The target is a bacterial Rrf2 family transcriptional regulator.

Target sequence: MMTISTRGRYATRIVVLLASELGQGPMTKYQIADAEAISAAYVQQLMMALRLAGLVKSHRGREGGFSLNRPPETITVAEILQAVEGDIMPAPCRSPGHCERAAACPTRPVWEKAAQLLDDLFSSTVITDLAGSPSAESRLRPPTESDRS

Starting minibinder sequence: DEEMKELEEEKENAKFIIAILERAMEYLERRIKSSSKSEKKKFKKRIKMIKKLLKIMKEVLKAVEKALKEAKKNS

Predicted complex (target, then binder):
């Protein structure tokens, strides 16, 4: 099973953003923070993890910032999630034998039904599949009031 | 409380996975229009798998939203 948290969701959005801006030069943490509505401090934390995993690189200087370190067609969603979370579990209950509510959990059966397919999907979904202009239904970031004005 | 916090995370995860699936499907549907016959066959197979998982993930989201509603009644 996969661990998906705020860190994993935000990291995926950032990598998709960088892939969508490929050829426009590096993006600063402030540009990323503004584009994704994530604090600059949190962007910095995520970029450190993504850099350690070899997914992004930093550029120094006045026109510096962050860019992808690998072509987006080689980066999987699973790699991003692992870089910032370790093990991948889609539900918060990470230790099946240690969660007192695991046996009575109303959502566990539907998550187990999904889990077999999710590992395969995330391991085979590359960032190129996600880059581009989304419809409203496929936006990775929920719309805000400013997005609608 | 802790149960509602976990269910809210499940809700956000389900919504996120659904968004990934729909975005990947939109990309593949666009790619099919300009693809060779062999590439179209490959993309159609992948779209079929995405649609199957999308159905399951919408069931997940429904179950999580129901559990959240019940948890709010009991809190």
């Amino acid at each position: 099973m996969m661990t998906i948290s705020t860190r994993g969701r935000y990291a995926t959005r950032i990598v998709v953003l960088l892939a969508s801006e490929l050829g426009q030069g590096p993006m600063t943490k402030y540009q990323i923070a503004d584009a994704e509505a994530i604090s600059a401090a949190y962007v910095q934390q995520l970029m450190m993890a993504l850099r350690l995993a070899g997914l992004v690189k930093s550029h120094r200087g006045r026109e510096g910032g962050f860019s992808l370190n690998r072509p987006p067609e080689t980066i999987t969603v699973a790699e991003i999630l692992q870089a910032v979370e370790g093990d991948i579990m889609p539900a918060p209950c990470r230790s099946p034998g240690h969660c007192e509510r695991a046996a009575a959990c109303p959502t566990r059966p539907v998550w187990e039904k999904a889990a077999q397919l999710l590992d395969d999907l995330f391991s085979s979904t590359v960032i190129t599949d996600l880059a581009g202009s989304p419809s409203a239904e496929s936006r990775l970031r929920p719309p805000t009031e400013s997005d609608r004005s | 409380d802790e149960e509602m916090k976990e269910l809210e995370e499940e809700k956000e995860n389900a919504k996120f996975i659904i968004a990934i699936l729909e975005r990947a499907m939109e990309y593949l549907e666009r790619r099919i229009k300009s693809s060779s016959k062999s590439e179209k066959k490959k993309f159609k197979k992948r779209i079929k798998m995405i649609k199957k998982l999308l159905k399951i993930m919408k069931e997940v989201l429904k179950a999580v939203e129901k559990a959240l509603k019940e948890a709010k009644k009991n809190s």

All structures and effects on binding here are computed predictions, not measurements.

Binder residue A19, in helix 1, rests against the target's L140. What's the verdict on A19->H?

Result: Unfavourable, with weaker predicted binding, so the starting design stays. H19 cannot be placed reliably, but a bulky, polar ring may fit poorly where a methyl group meets a leucine.

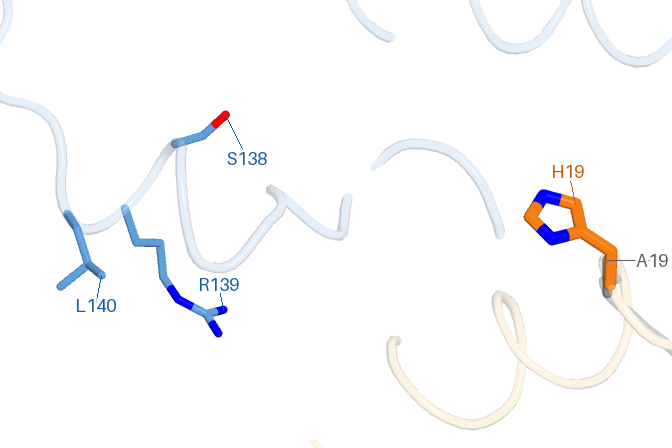
A19->H near target S138, R139 and L140, with the old side chain in gray, the new one in orange and target residues in blue. These views use one predicted model apiece and draw its polar contacts as dashes; a bond that most other predictions lack is treated as absent in the text.

E12, in binder helix 1, lies against target R9. Does the E12->N variant retain less predicted affinity than the best design so far?

Result: No, it is predicted to retain about the same, and E12 stays. N12 still meets R9, while binder E22 and R23 pick up target E137 and L140, respectively. The negative charge at position 12 appears dispensable.

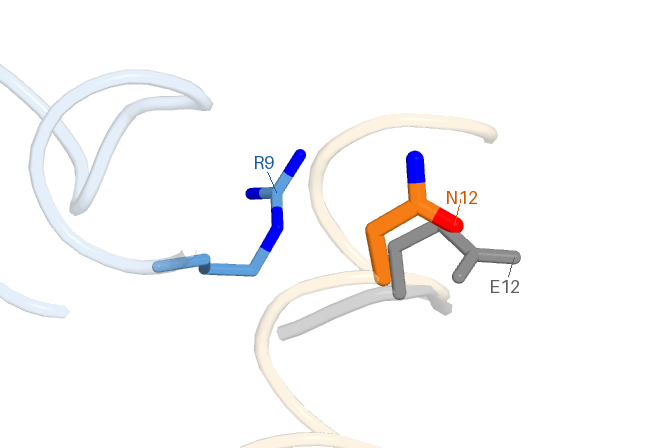
E12->N beside target R9.

At the same glutamate next to target R9, what verdict would you give E12->P?

Result: Neutral; computed binding is about flat, and the mutation is not kept. P12 also lies against R9. Proline usually strains a helix, and the contacts do not explain why it is tolerated here.

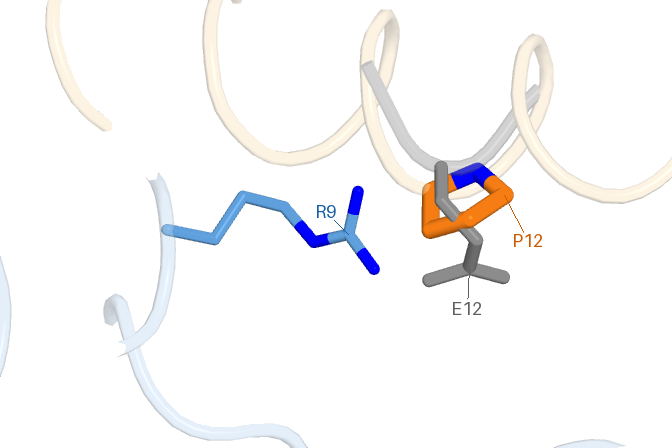
E12->P beside target R9.

V60, in binder helix 2, sits on the target's V110 and W111. What's the verdict on V60->L?

Result: Neutral. Predicted binding is essentially unchanged, so valine remains. Leucine keeps those partners and reaches target T107 too. Valine probably already covers the useful part of this hydrophobic patch.

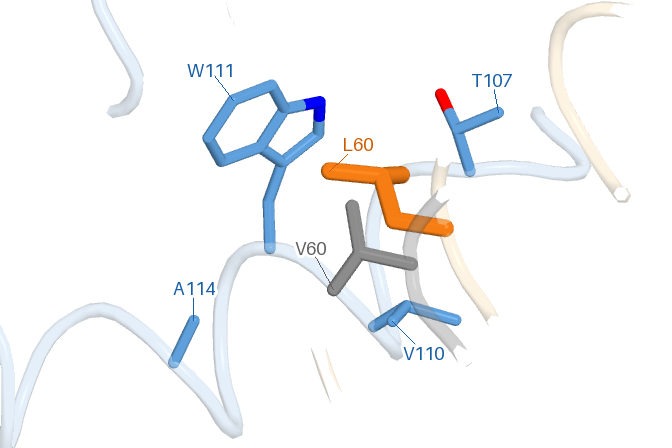
V60->L among target T107, V110, W111 and A114.

E10, in binder helix 1, hydrogen-bonds to target T107 and W111 and leans on the tryptophan. Does the E10->I variant retain less predicted affinity than the best design so far?

Result: Yes, it is expected to retain less, and it is dropped. The placement of I10 is uncertain. An isoleucine side chain cannot accept hydrogen bonds, so losing those to the threonine hydroxyl and the indole NH is the likely cost.

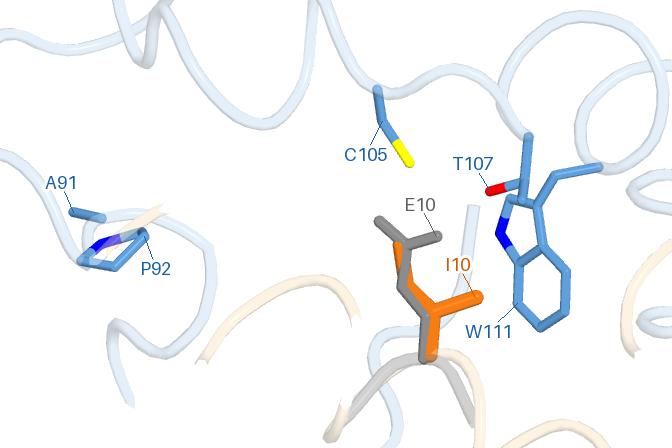
E10->I with target C105, T107 and W111.

V64, in binder helix 2, touches target T107. What verdict would you give V64->I?

Result: Neutral; modelled binding hardly moves, and V64 stays. Isoleucine holds on to T107 and extends to target W111, but its extra carbon seems to bury too little surface to matter.

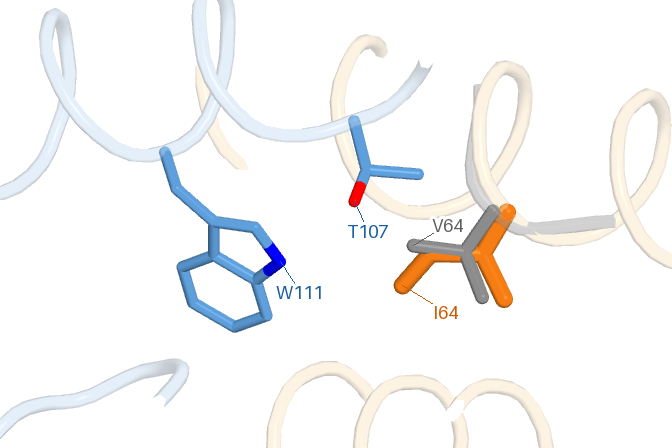
V64->I next to target T107 and W111.

I20, in binder helix 1, nestles against target F122. What's the verdict on I20->W?

Result: Strongly unfavourable, with much weaker predicted binding, so I20 is kept. The model gives no dependable position for W20. The indole is probably too large for the space beside F122 and may disrupt the surrounding fit.

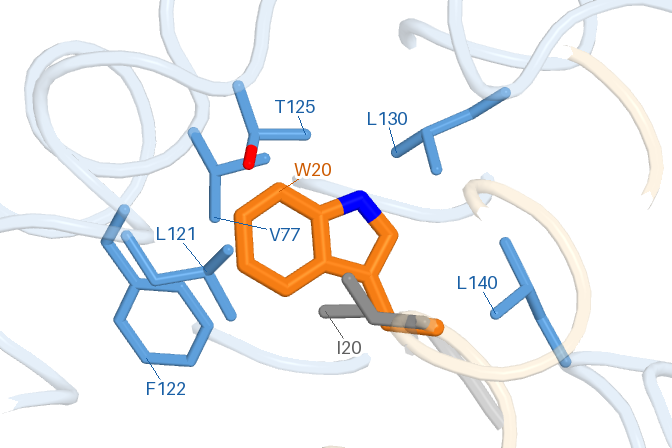
I20->W, laid onto the earlier design's pose, among target V77, L121, F122, T125, L130 and L140.

R46, in binder helix 2, rests on target S124, hydrogen-bonds to S124 and T125, and forms a salt bridge with D129. Does the R46->L variant retain less predicted affinity than the best design so far?

Result: Yes, its computed affinity is far lower, and it is discarded. Where L46 sits is unclear. Leucine has neither arginine's charge nor its hydrogen-bond donors, which likely leaves this polar patch without a partner.

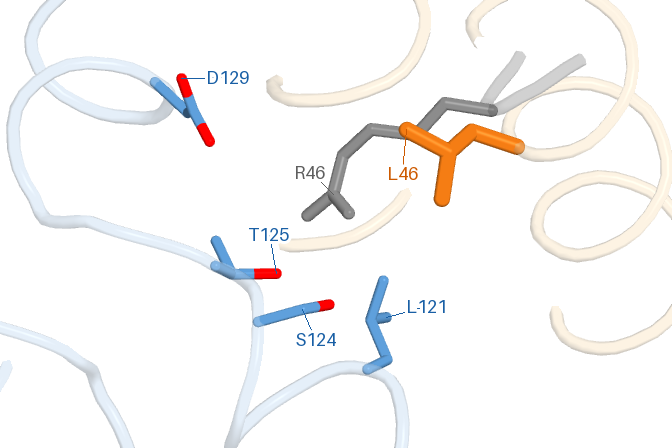
R46->L near target L121, S124, T125 and D129.

Back in helix 1, binder E12 lies alongside target R9. What verdict would you give E12->A?

Result: Neutral; predicted binding is about level, so the starting design stands. A12 only grazes R9, and binder R23 gains target L140. With asparagine, proline and alanine all tolerated, this side chain seems to contribute little.

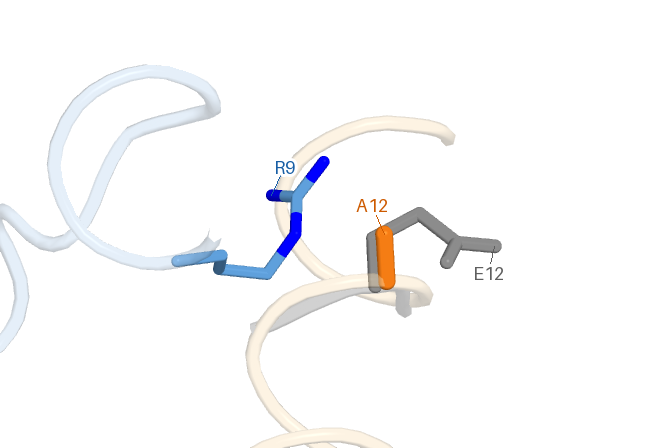
E12->A beside target R9.

A24, in binder helix 1, makes only glancing contact with target D129 and L130. What's the verdict on A24->S?

Result: Favourable: predicted binding improves, and this becomes the best design so far. S24 brushes the same residues and target T125, and its small hydroxyl may suit their partly polar surroundings. Binder R23 also gains target L140, but that happens in neutral variants too, so the contacts do not clearly explain the improvement.

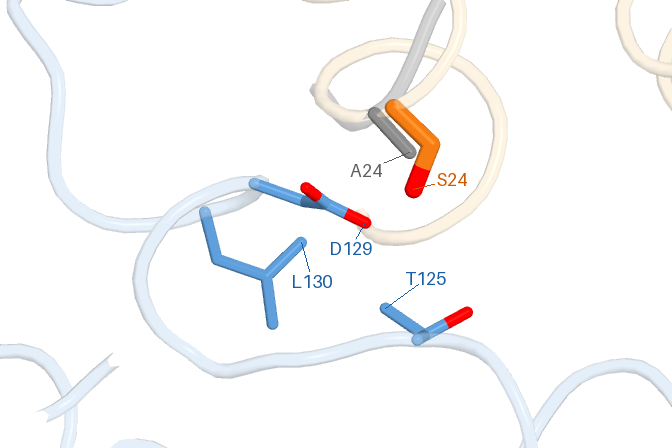
A24->S near target T125, D129 and L130.

M49, in binder helix 2, has no consistent contact with the target. Does the M49->F variant retain less predicted affinity than the best design so far, which now carries S24?

Result: No, it is predicted to hold far more, and F49 is carried forward with S24. The ring settles against L117, D120 and L121 on a target helix, although binder N13 loses touch with target W111. A rigid aromatic side chain probably buries the leucines in a way that flexible methionine does not.

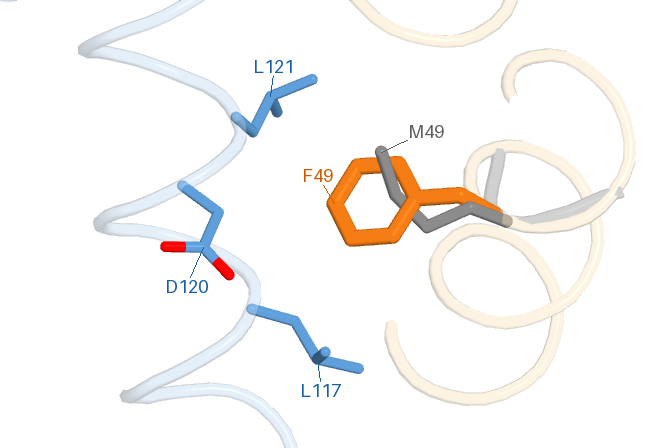
M49->F against target L117, D120 and L121.

R23, in binder helix 1, hydrogen-bonds to the backbone of target L130 and G132 and lies along L130, P134, S138 and L140. What verdict would you give R23->W?

Result: Unfavourable; computed binding goes down, and R23 stays. Tryptophan trades all those interactions for contact with target R139. Binder A19 and E22 lose target L140 and S138, respectively, and binder E26 loses its hydrogen bond to target S135. Arginine's bonds to the backbone may be what holds this target loop against the binder.

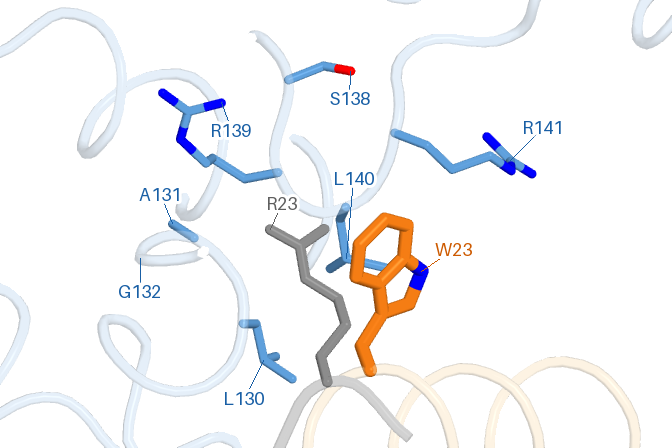
R23->W with target L130, G132, S138, R139 and L140.

E2, at the start of binder helix 1, has no regular partner on the target. What's the verdict on E2->P?

Result: Neutral. Predicted binding is much the same, and the mutation is left out. P2 makes no lasting contact either, and a helix's first turn generally accommodates proline, so there is probably little to gain or lose.

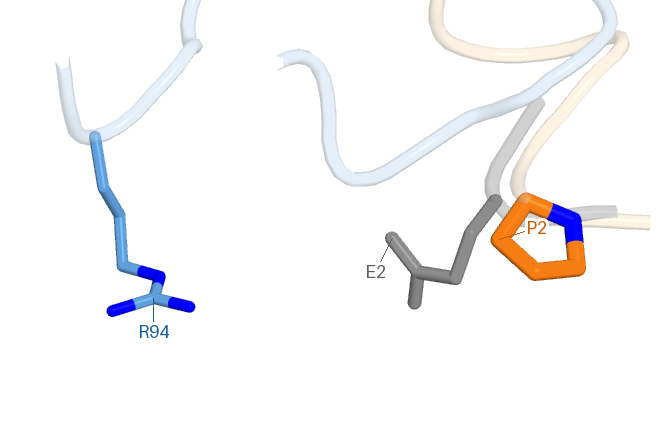
E2->P with target R94.

A14, in binder helix 1, sits against target W111. Does the A14->M variant retain less predicted affinity than the best design so far?

Result: Yes, it is expected to retain far less, so alanine remains. M14 finds no stable target contact, and W111 also loses its hydrogen bond to binder E10 and its packing with binder E10 and I17. A hydrogen bond gained between binder R46 and the backbone of target S124 does not compensate. The longer side chain likely prevents helix 1 from closing onto W111.

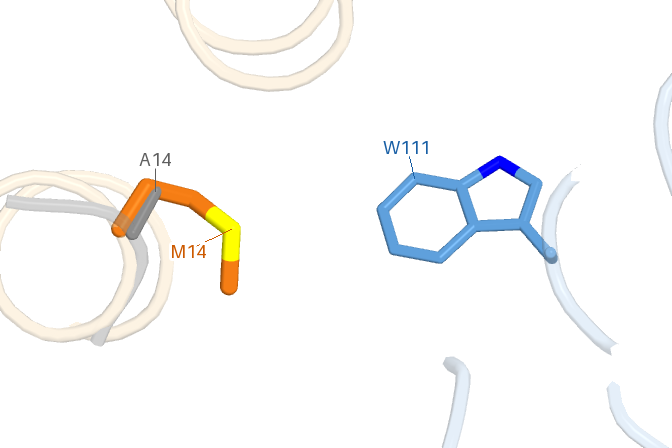
A14->M near target W111.

A63, in binder helix 2, touches target V110. What verdict would you give A63->L?

Result: Neutral; modelled binding is roughly flat, and A63 stays. Leucine keeps V110, which binder E59 now meets as well. Binder I20 gains target L130, while binder L53 loses target A114. There appears to be room for a larger side chain, but no net benefit.

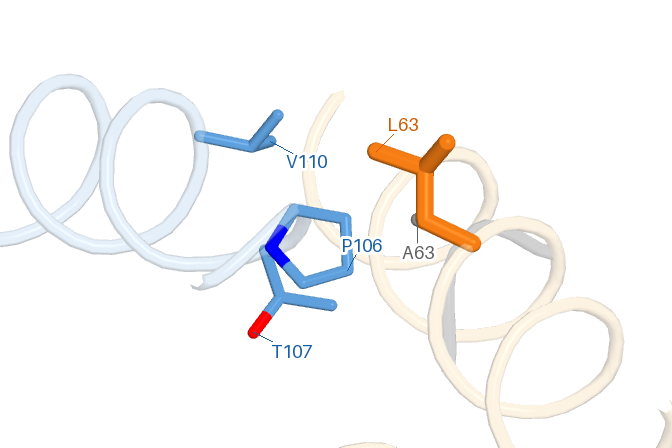
A63->L near target P106, T107 and V110.

Binder R23 still grips the backbone of target L130 and G132 and contacts P134, S138 and L140 in the adjoining loop. What's the verdict on R23->M?

Result: Unfavourable, with weaker predicted binding, so arginine is retained. M23 touches target L130, A136, R139 and L140 but makes no hydrogen bonds to the backbone. Binder E22 gains a salt bridge with R139 and binder Y27 meets G132, yet binder A19 loses L140, and binder E22 and E26 lose S138. As with tryptophan, new packing seems unable to replace arginine's hydrogen bonds.

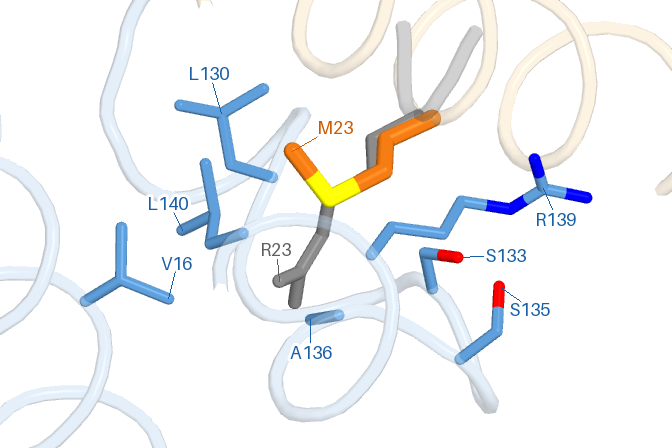
R23->M with target L130, A136, R139 and L140.

The best design overall is A24->S + M49->F, which has a confidently modelled interface and is predicted to bind far better than the starting design.

Final sequence: DEEMKELEEEKENAKFIIAILERSMEYLERRIKSSSKSEKKKFKKRIKFIKKLLKIMKEVLKAVEKALKEAKKNS

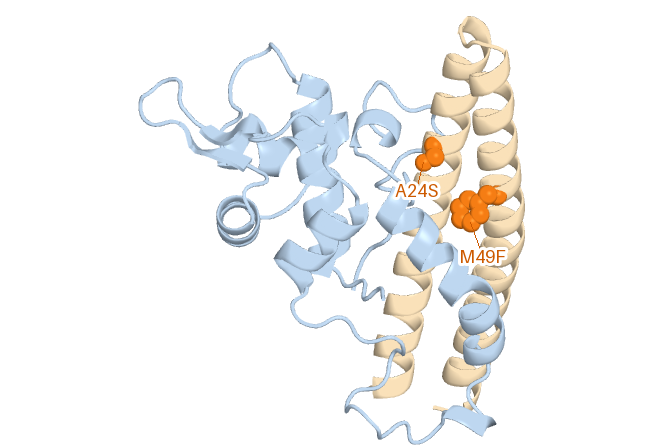
The final complex, with the target in pale blue, the binder in pale orange and the side chains from A24->S + M49->F as orange spheres.

For this target, the predictions favour a binder that covers the hydrophobic helical surface from V110 to F122. Binder I17, L21, L53, I56, M57 and V60 supply much of that cover in the model, though of these only V60 is varied. The largest gain comes from extending it with phenylalanine at binder position 49, over target L117 and L121.

Around that surface, the predictions favour specific polar partners on the binder: glutamate at 10 for target T107 and W111, arginine at 46 for target S124 and T125, and arginine at 23 for the backbone of target L130 and G132. Every hydrophobic replacement tried at these positions weakens predicted binding. Serine is preferred to alanine at binder position 24, for less certain reasons.

The predictions also argue against added bulk where binder helix 1 approaches the target closely, favouring alanine at 14 and 19 and isoleucine over tryptophan at 20. Binder positions 2 and 12 tolerate the changes tried, and larger aliphatic side chains at 60, 63 and 64 bring no computed gain, even when they add contacts.